# A minibinder interface with a Cajanus cajan protein

The target was the integrase zinc-binding domain-containing protein from Cajanus cajan.

Target sequence: MTSIWNHLKEGTLPEDKDEARKMRMRSAKFVIIEDELFKRGVSTPLLKCLTASQAAYVIKEIHQGICDMHSGARSMATRVLRAGYYWPTLKSDCQSHIQKCKECQ

Starting binder sequence: DNPYLENLEINVRLARPNMKKGKEDPARESIKMILLTLEQMVKKRVKMDRKRAKKVLKKIEKVAENFDEKSVEKFRRLREKLLAQ

This is the structural model for those sequences.
Amino acid sequence: MTSIWNHLKEGTLPEDKDEARKMRMRSAKFVIIEDELFKRGVSTPLLKCLTASQAAYVIKEIHQGICDMHSGARSMATRVLRAGYYWPTLKSDCQSHIQKCKECQ
Amino acid sequence: DNPYLENLEINVRLARPNMKKGKEDPARESIKMILLTLEQMVKKRVKMDRKRAKKVLKKIEKVAENFDEKSVEKFRRLREKLLAQ
């Protein structure tokens, strides 16, 4: 996420031509609003991009705060996205969290 | 199935427990997300079932009494614009 931030703020790109092209394509999916990074949705709300510590907190809150149904990692990842949050490892992090929760097993 | 309305419903649910527990930072984040989603709905003129939209707005109104004054004023302005569409 940091390289996308730098590209959107300052226009920086890798020197490698192929990596520069990939950076432009990835960055087109994102915007900065009031110094926060968001991922664009086509027909969905903007998603706030989270750091690792923020992601851990949101996973915990959604699992504990609104989920009476410990219905699995796929459902949890969908609820995190619907709450308006994103990070690259969202799906695997939700899966890992649910696997550690014996009540959801 | 309306992702904007679902987003609002989830964030209202997140805001209610944190406000009761006096956890200002988590509640503030849920309020910010609600307002951002409402802004997007107005700007993009998101089509939605009006009956469901009114129900969701009522849920937000019930928690809005715990918002700061600036957030309450912003919510009411956005609500008026959404209902006028």
């Amino acid at each position: 996420m940091t390289s996308i931030w730098n590209h959107l703020k300052e226009g920086t790109l890798p020197e490698d031509k192929d990596e520069a092209r990939k950076m432009r394509m990835r960055s087109a999916k994102f915007v900065i609003i009031e110094d926060e990074l968001f991922k664009r949705g086509v027909s969905t709300p903007l998603l706030k991009c989270l750091t690792a510590s923020q992601a851990a907190y949101v996973i915990k809150e959604i699992h504990q705060g609104i989920c009476d149904m410990h219905s699995g990692a796929r459902s949890m990842a969908t609820r995190v996205l619907r709450a308006g949050y994103y990070w690259p490892t969202l799906k695997s992090d939700c899966q890992s969290h649910i696997q550690k929760c014996k009540e959801c097993q | 199935d309306n992702p904007y309305l679902e987003n609002l419903e989830i964030n209202v649910r997140l805001a209610r427990p944190n406000m009761k527990k006096g956890k200002e930072d988590p509640a503030r984040e849920s309020i910010k997300m609600i307002l951002l989603t409402l802004e997007q709905m107005v700007k993009k003129r998101v089509k939605m079932d009006r009956k469901r939209a009114k129900k969701v707005l009522k849920k937000i109104e019930k928690v809005a009494e715990n918002f700061d004054e600036k957030s309450v004023e912003k919510f009411r302005r956005l609500r008026e614009k959404l209902l006028a569409q």

Every structure and change in binding described here was predicted by computation, not measured.

## Helix 1 beside the target's P45 and R82

The first variant carried N7Q in binder helix 1, where N7 lay against target P45 and hydrogen-bonded to the backbone of R82 and A83. Relative to the parent sequence, the best design so far, it was predicted to be a roughly equivalent binder and was not kept. Q7 lost those hydrogen bonds but touched target P45, A83 and G84, so added packing may have compensated.

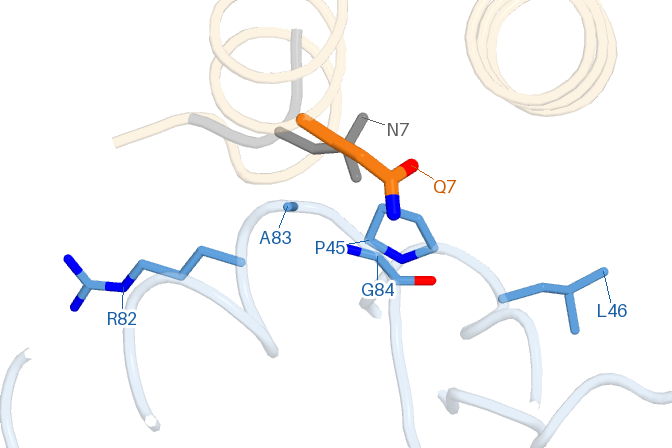
N7Q, with the old side chain gray, the new one orange, and target residues including P45, R82 and A83 blue. Throughout, dashed lines are the polar contacts of just the one model drawn; the text counts only contacts that most of the models share.

Y4L/N7D/L14I changed N7 along with binder Y4, which lay along the target's S43–P45 loop, and L14, which touched target I62 and I66. Predicted binding was severely impaired. No reliable bound structure emerged, leaving the cause unresolved.

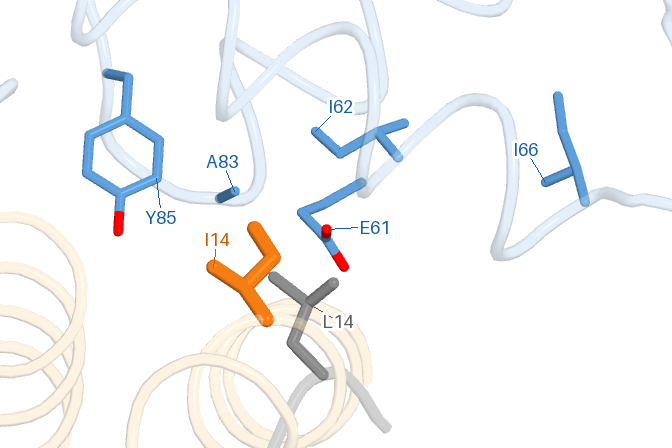
L14I near target I62 and I66.

P3E replaced a helix 1 proline resting against target T44 and R82. The variant lost predicted affinity. E3 kept both contacts and added a salt bridge to R82, while binder R13 lost touch with target I66. These contacts did not clearly explain the decline.

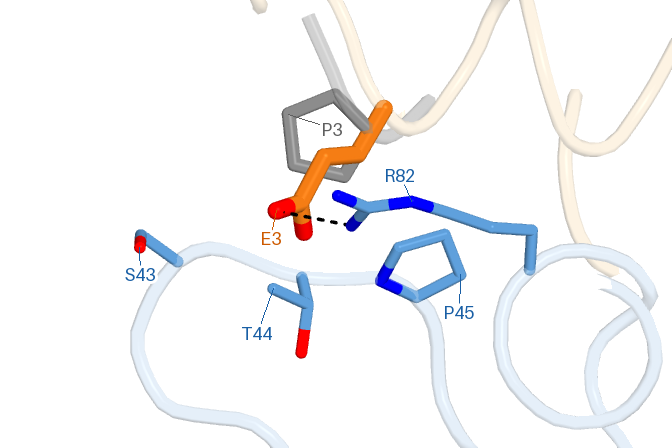
P3E near target T44 and R82.

## Both helices and the surface around target K48 and Y85

L36M altered the helix 2 residue lying against target F38. In the model it bound much like the parent sequence, which was retained. M36 still met F38, suggesting that either hydrophobic side chain could cover the ring.

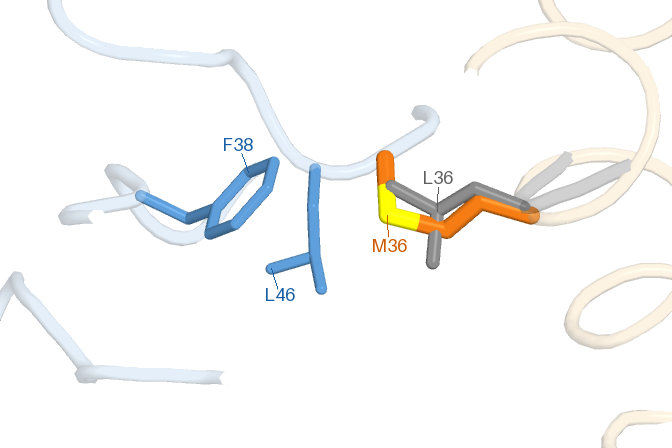
L36M beside target F38 and L46.

E6I/E29D/M33S changed two binder glutamates, salt-bridged to target R82 and K48 respectively, and a methionine covering target G84 and Y85. Predicted affinity was badly compromised, and the binder could not be placed with confidence. Losing a charge pair and hydrophobic cover may both have contributed.

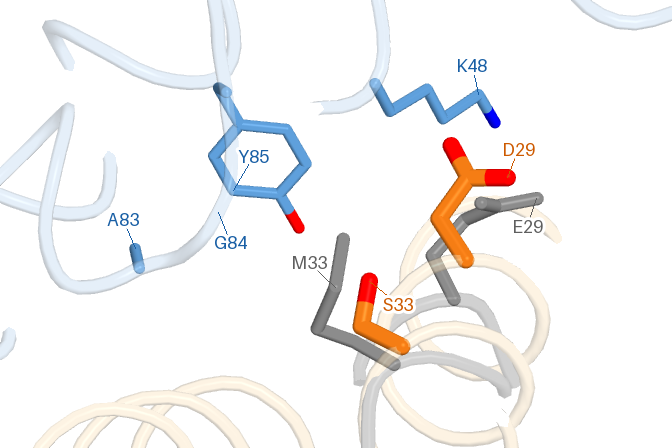
E29D/M33S near target K48, G84 and Y85.

Y4H/N11W/R13Q involved binder Y4 and N11, hydrogen-bonded to the target backbone at T44 and A83 respectively, and R13, which touched target I66. The variant was predicted to underperform the parent sequence by a wide margin. Tryptophan may have been too bulky at position 11, but there was no dependable structure to show it.

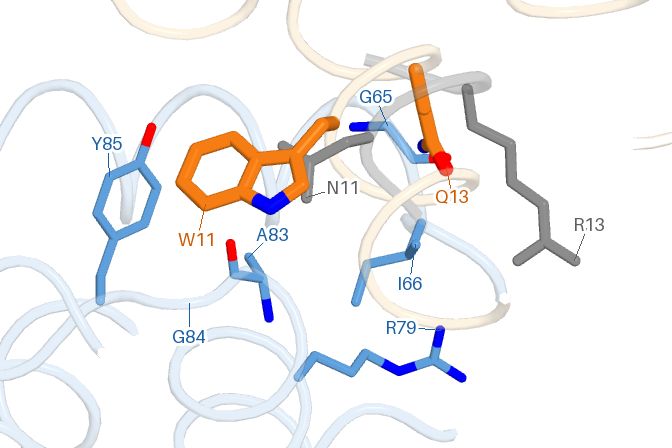
N11W/R13Q near target I66, R79 and A83.

N7R/E29D/M33I changed the binder's backbone-bonding N7, its salt bridge to target K48 and its cover over target G84 and Y85. Relative to the parent sequence, this made a poorer predicted binder. R7 bonded to the target backbone at P45, L46 and R82, and I33 touched target K48 and Y85. D29 kept the salt bridge but sat near target E36, while binder P3 and Y4 stopped packing against target T44. Repulsion between the acids and a looser fit at the loop were both plausible costs.

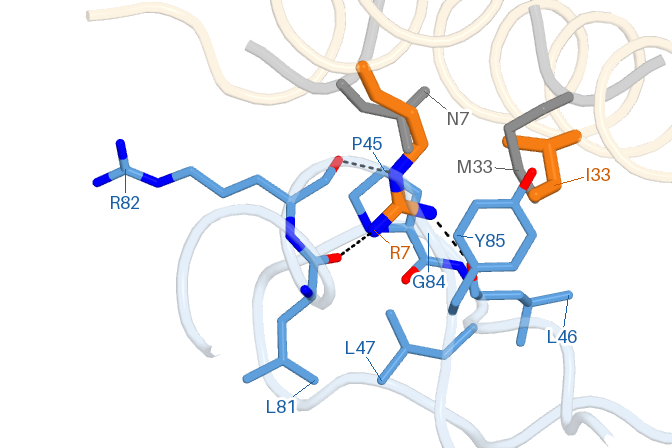
N7R/M33I near target P45, L46, R82 and Y85.

P3I/L14I/Q40W replaced the proline beside target T44, the leucine against target I62 and I66, and a helix 2 glutamine bonded to the backbone of target L46. Computed binding was greatly impaired, with no trustworthy arrangement of the complex. Loss of the glutamine's hydrogen bond was one possible cause among several.

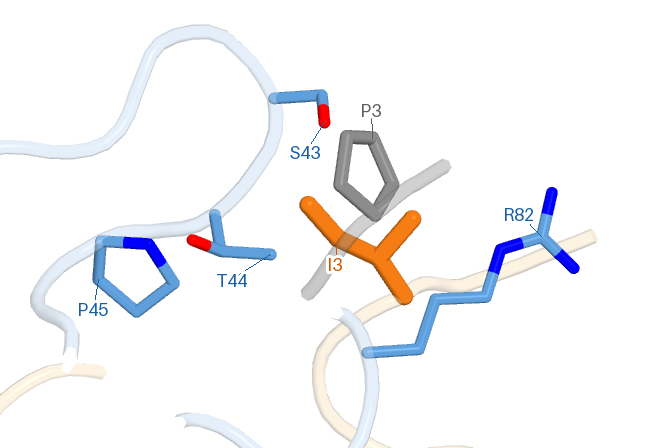
P3I near target T44, P45 and R82.

N7E/I10Q/P26T edited binder N7 together with I10, which rested on target R82 and A83, and P26, which met target Y57. The variant lost much of its predicted affinity, and its position on the target was uncertain. A negative charge near backbone carbonyls, or a polar group at a packing site, could have been unfavorable.

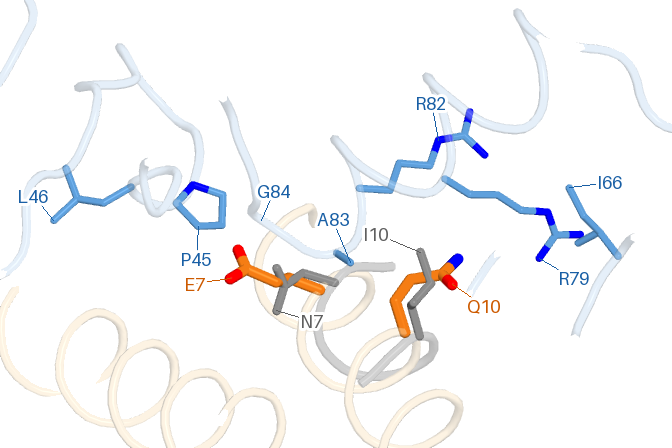
N7E/I10Q near target P45, R82 and A83.

E29M replaced the helix 2 glutamate that paired with target K48. This variant was predicted to bind more tightly and became the parent sequence. M29 lay against target K48, Q54, Y57 and Y85. Elsewhere, binder N11 gained a hydrogen bond to target Y85, and R13 left target I66. The tyrosine rings and the lysine's hydrocarbon stem apparently offered more to a flexible nonpolar side chain than the salt bridge had provided.

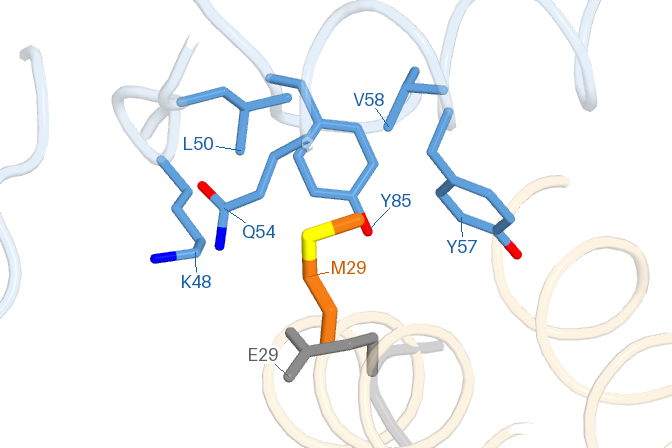
E29M among target K48, Q54, Y57 and Y85.

## The face toward target E61, and the binder's periphery

E6D/R13W/P17R ran along binder helix 1. E6 paired with target R82, R13 sat near the similarly charged target R79, and P17 had no consistent partner. Predicted affinity improved, and all three edits were carried forward. D6 kept the salt bridge, W13 lay over target E61, I62 and G65, and binder R17 and K21 both paired with E61. Relieved repulsion, new packing, new charge pairs and removal of a proline from a helix could all have helped; none was tested alone.

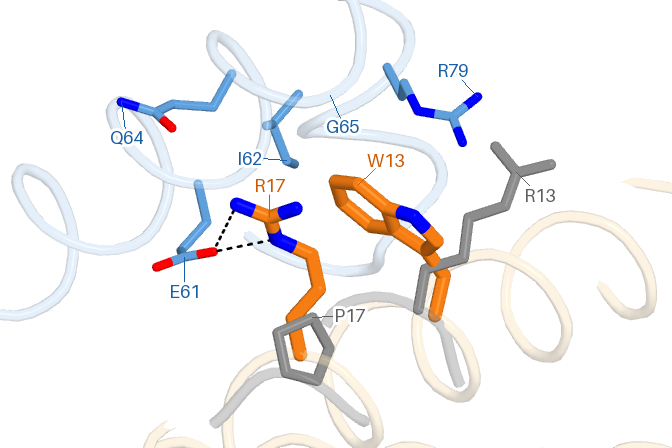
R13W/P17R near target E61, I62 and G65.

N11W/L14Y/K21R changed an asparagine bonded to target A83 and Y85, a leucine grazing those residues and target E61 and I62, and a lysine paired with E61. The variant fell far short of the parent sequence in predicted binding and gave no reliable complex. Two larger aromatic side chains may have crowded the interface.

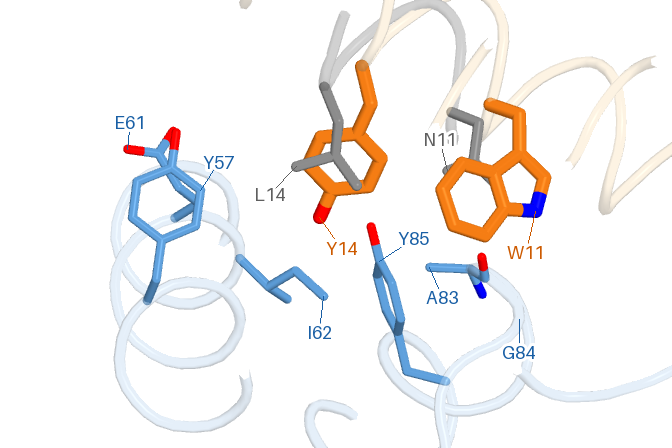
N11W/L14Y near target I62, A83 and Y85.

E73R reversed a charge in binder helix 4, at a position without lasting target contact. It made an about equivalent predicted binder and was not adopted. R73 also found no partner, which probably explained the indifference.

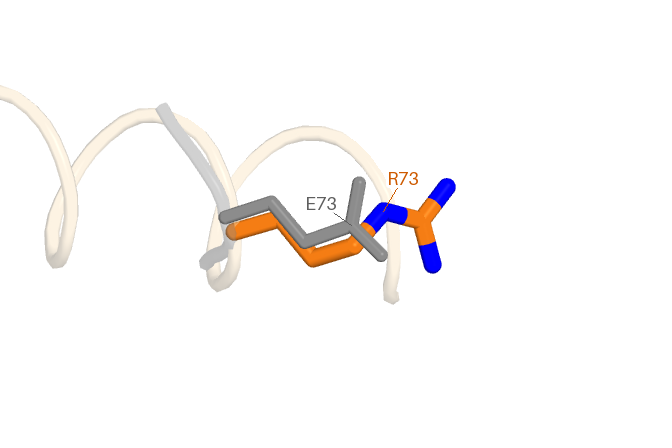
E73R, with no target residue close enough to draw.

## Contacts along the target's loops and Y57

N7R/N11A/K44H replaced both of the binder's backbone-bonding asparagines and a helix 2 lysine that only brushed target T44. Modelled binding was impaired. R7 bonded to the backbone of target L46 and R82, but A11 and H44 made no stable contact, and binder D6 lost its salt bridge to R82. The arginine's contacts apparently did not offset the losses.

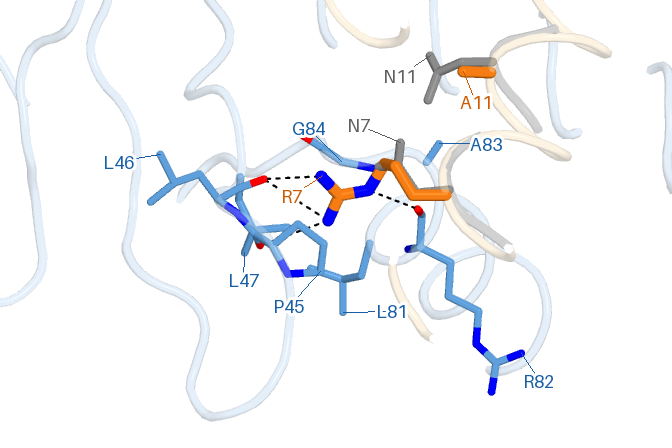
N7R/N11A near target L46, R82 and A83.

N7R/W13G/M29D combined the same arginine edit with changes to the tryptophan over target E61, I62 and G65 and the methionine against target K48 and Y85. The variant lost predicted affinity. R7 again reached the target backbone, but G13 had no steady contact, D29 hardly reached K48, and binder R17 let go of E61. Reduced nonpolar packing was a likely contributor. As in the other N7R variants, binder Y4 also stopped packing against target T44.

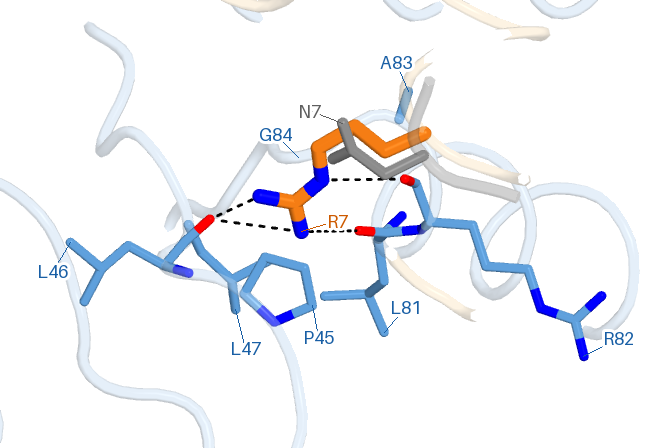
N7R near target P45, L46, L81 and R82.

Y4W/I10Y/R17L changed the tyrosine on target T44 and P45, the isoleucine on target R79, R82 and A83, and the arginine paired with target E61. The variant was predicted to bind far more loosely. W4 still lay along the loop, now bonded to the backbone of target S43. Y10 retained only A83, L17 scarcely met E61, and binder W13 lost its E61 contact too. The fit seemed to have weakened at several points along helix 1.

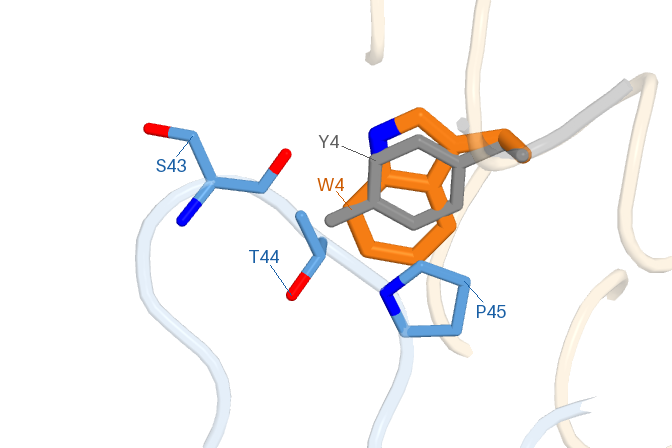
Y4W beside target S43, T44 and P45.

E80A removed a charge from binder helix 4, at a site with no persistent target partner. Predicted affinity was essentially unaltered, and the parent sequence stayed as it was. A80 likewise remained out of contact, the probable reason it mattered so little.

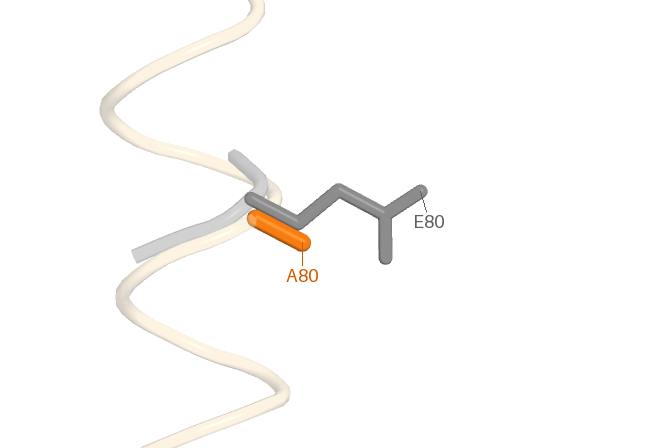
E80A, with no target residue near enough to show.

N18A/S30H/K47R changed a helix 1 asparagine hydrogen-bonded to target Y57, a helix 2 serine just reaching target Y85, and a loop lysine with no regular partner. The variant outperformed the parent sequence in predicted binding and was kept. H30 both packed against and hydrogen-bonded to Y85, and binder N11 added packing on the same residue. A18 only grazed Y57, and R47 stayed out of contact. Fuller engagement of Y85 may have outweighed the lost bond, although the edits were not separated.

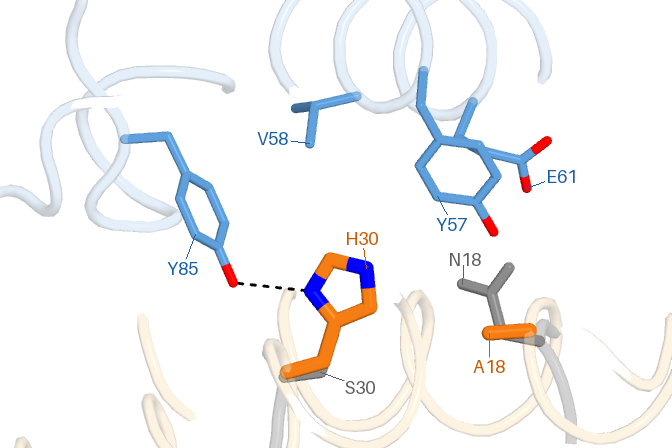
N18A/S30H near target Y57 and Y85.

## The whole interface

The best design overall carried E6D/R13W/P17R/N18A/E29M/S30H/K47R. It was predicted to bind far better than the starting design, with a confidently modelled interface.

Final binder sequence: DNPYLDNLEINVWLARRAMKKGKEDPARMHIKMILLTLEQMVKKRVRMDRKRAKKVLKKIEKVAENFDEKSVEKFRRLREKLLAQ

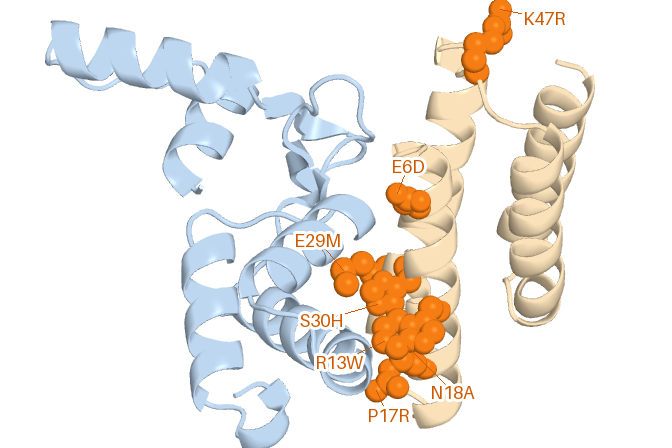
The final complex, with the target pale blue, the binder pale orange and side chains that differ from the start as orange spheres.

The predictions favored a binder that surrounded target Y85, with methionines at binder positions 29 and 33 and hydrogen bonds from N11 and H30. Only methionine in place of glutamate at 29 was shown to help on its own. At the target helix bearing E61, they favored an aromatic W13 together with positive R17 and K21. The best design also kept an acid at 6 for target R82, amides at 7, 11 and 40 for the target backbone, and packing from binder P3, Y4, I10, P26 and L36. Glutamine at 7 and methionine at 36 were tolerated, and the helix 4 edits made little difference.

The predictions disfavored glutamate at binder position 3. Charged residues at 7, aspartate at 29, tryptophan at 11 or 40, and the replacements tried for I10, L14 and M33 also looked best avoided, though each appeared only alongside other edits.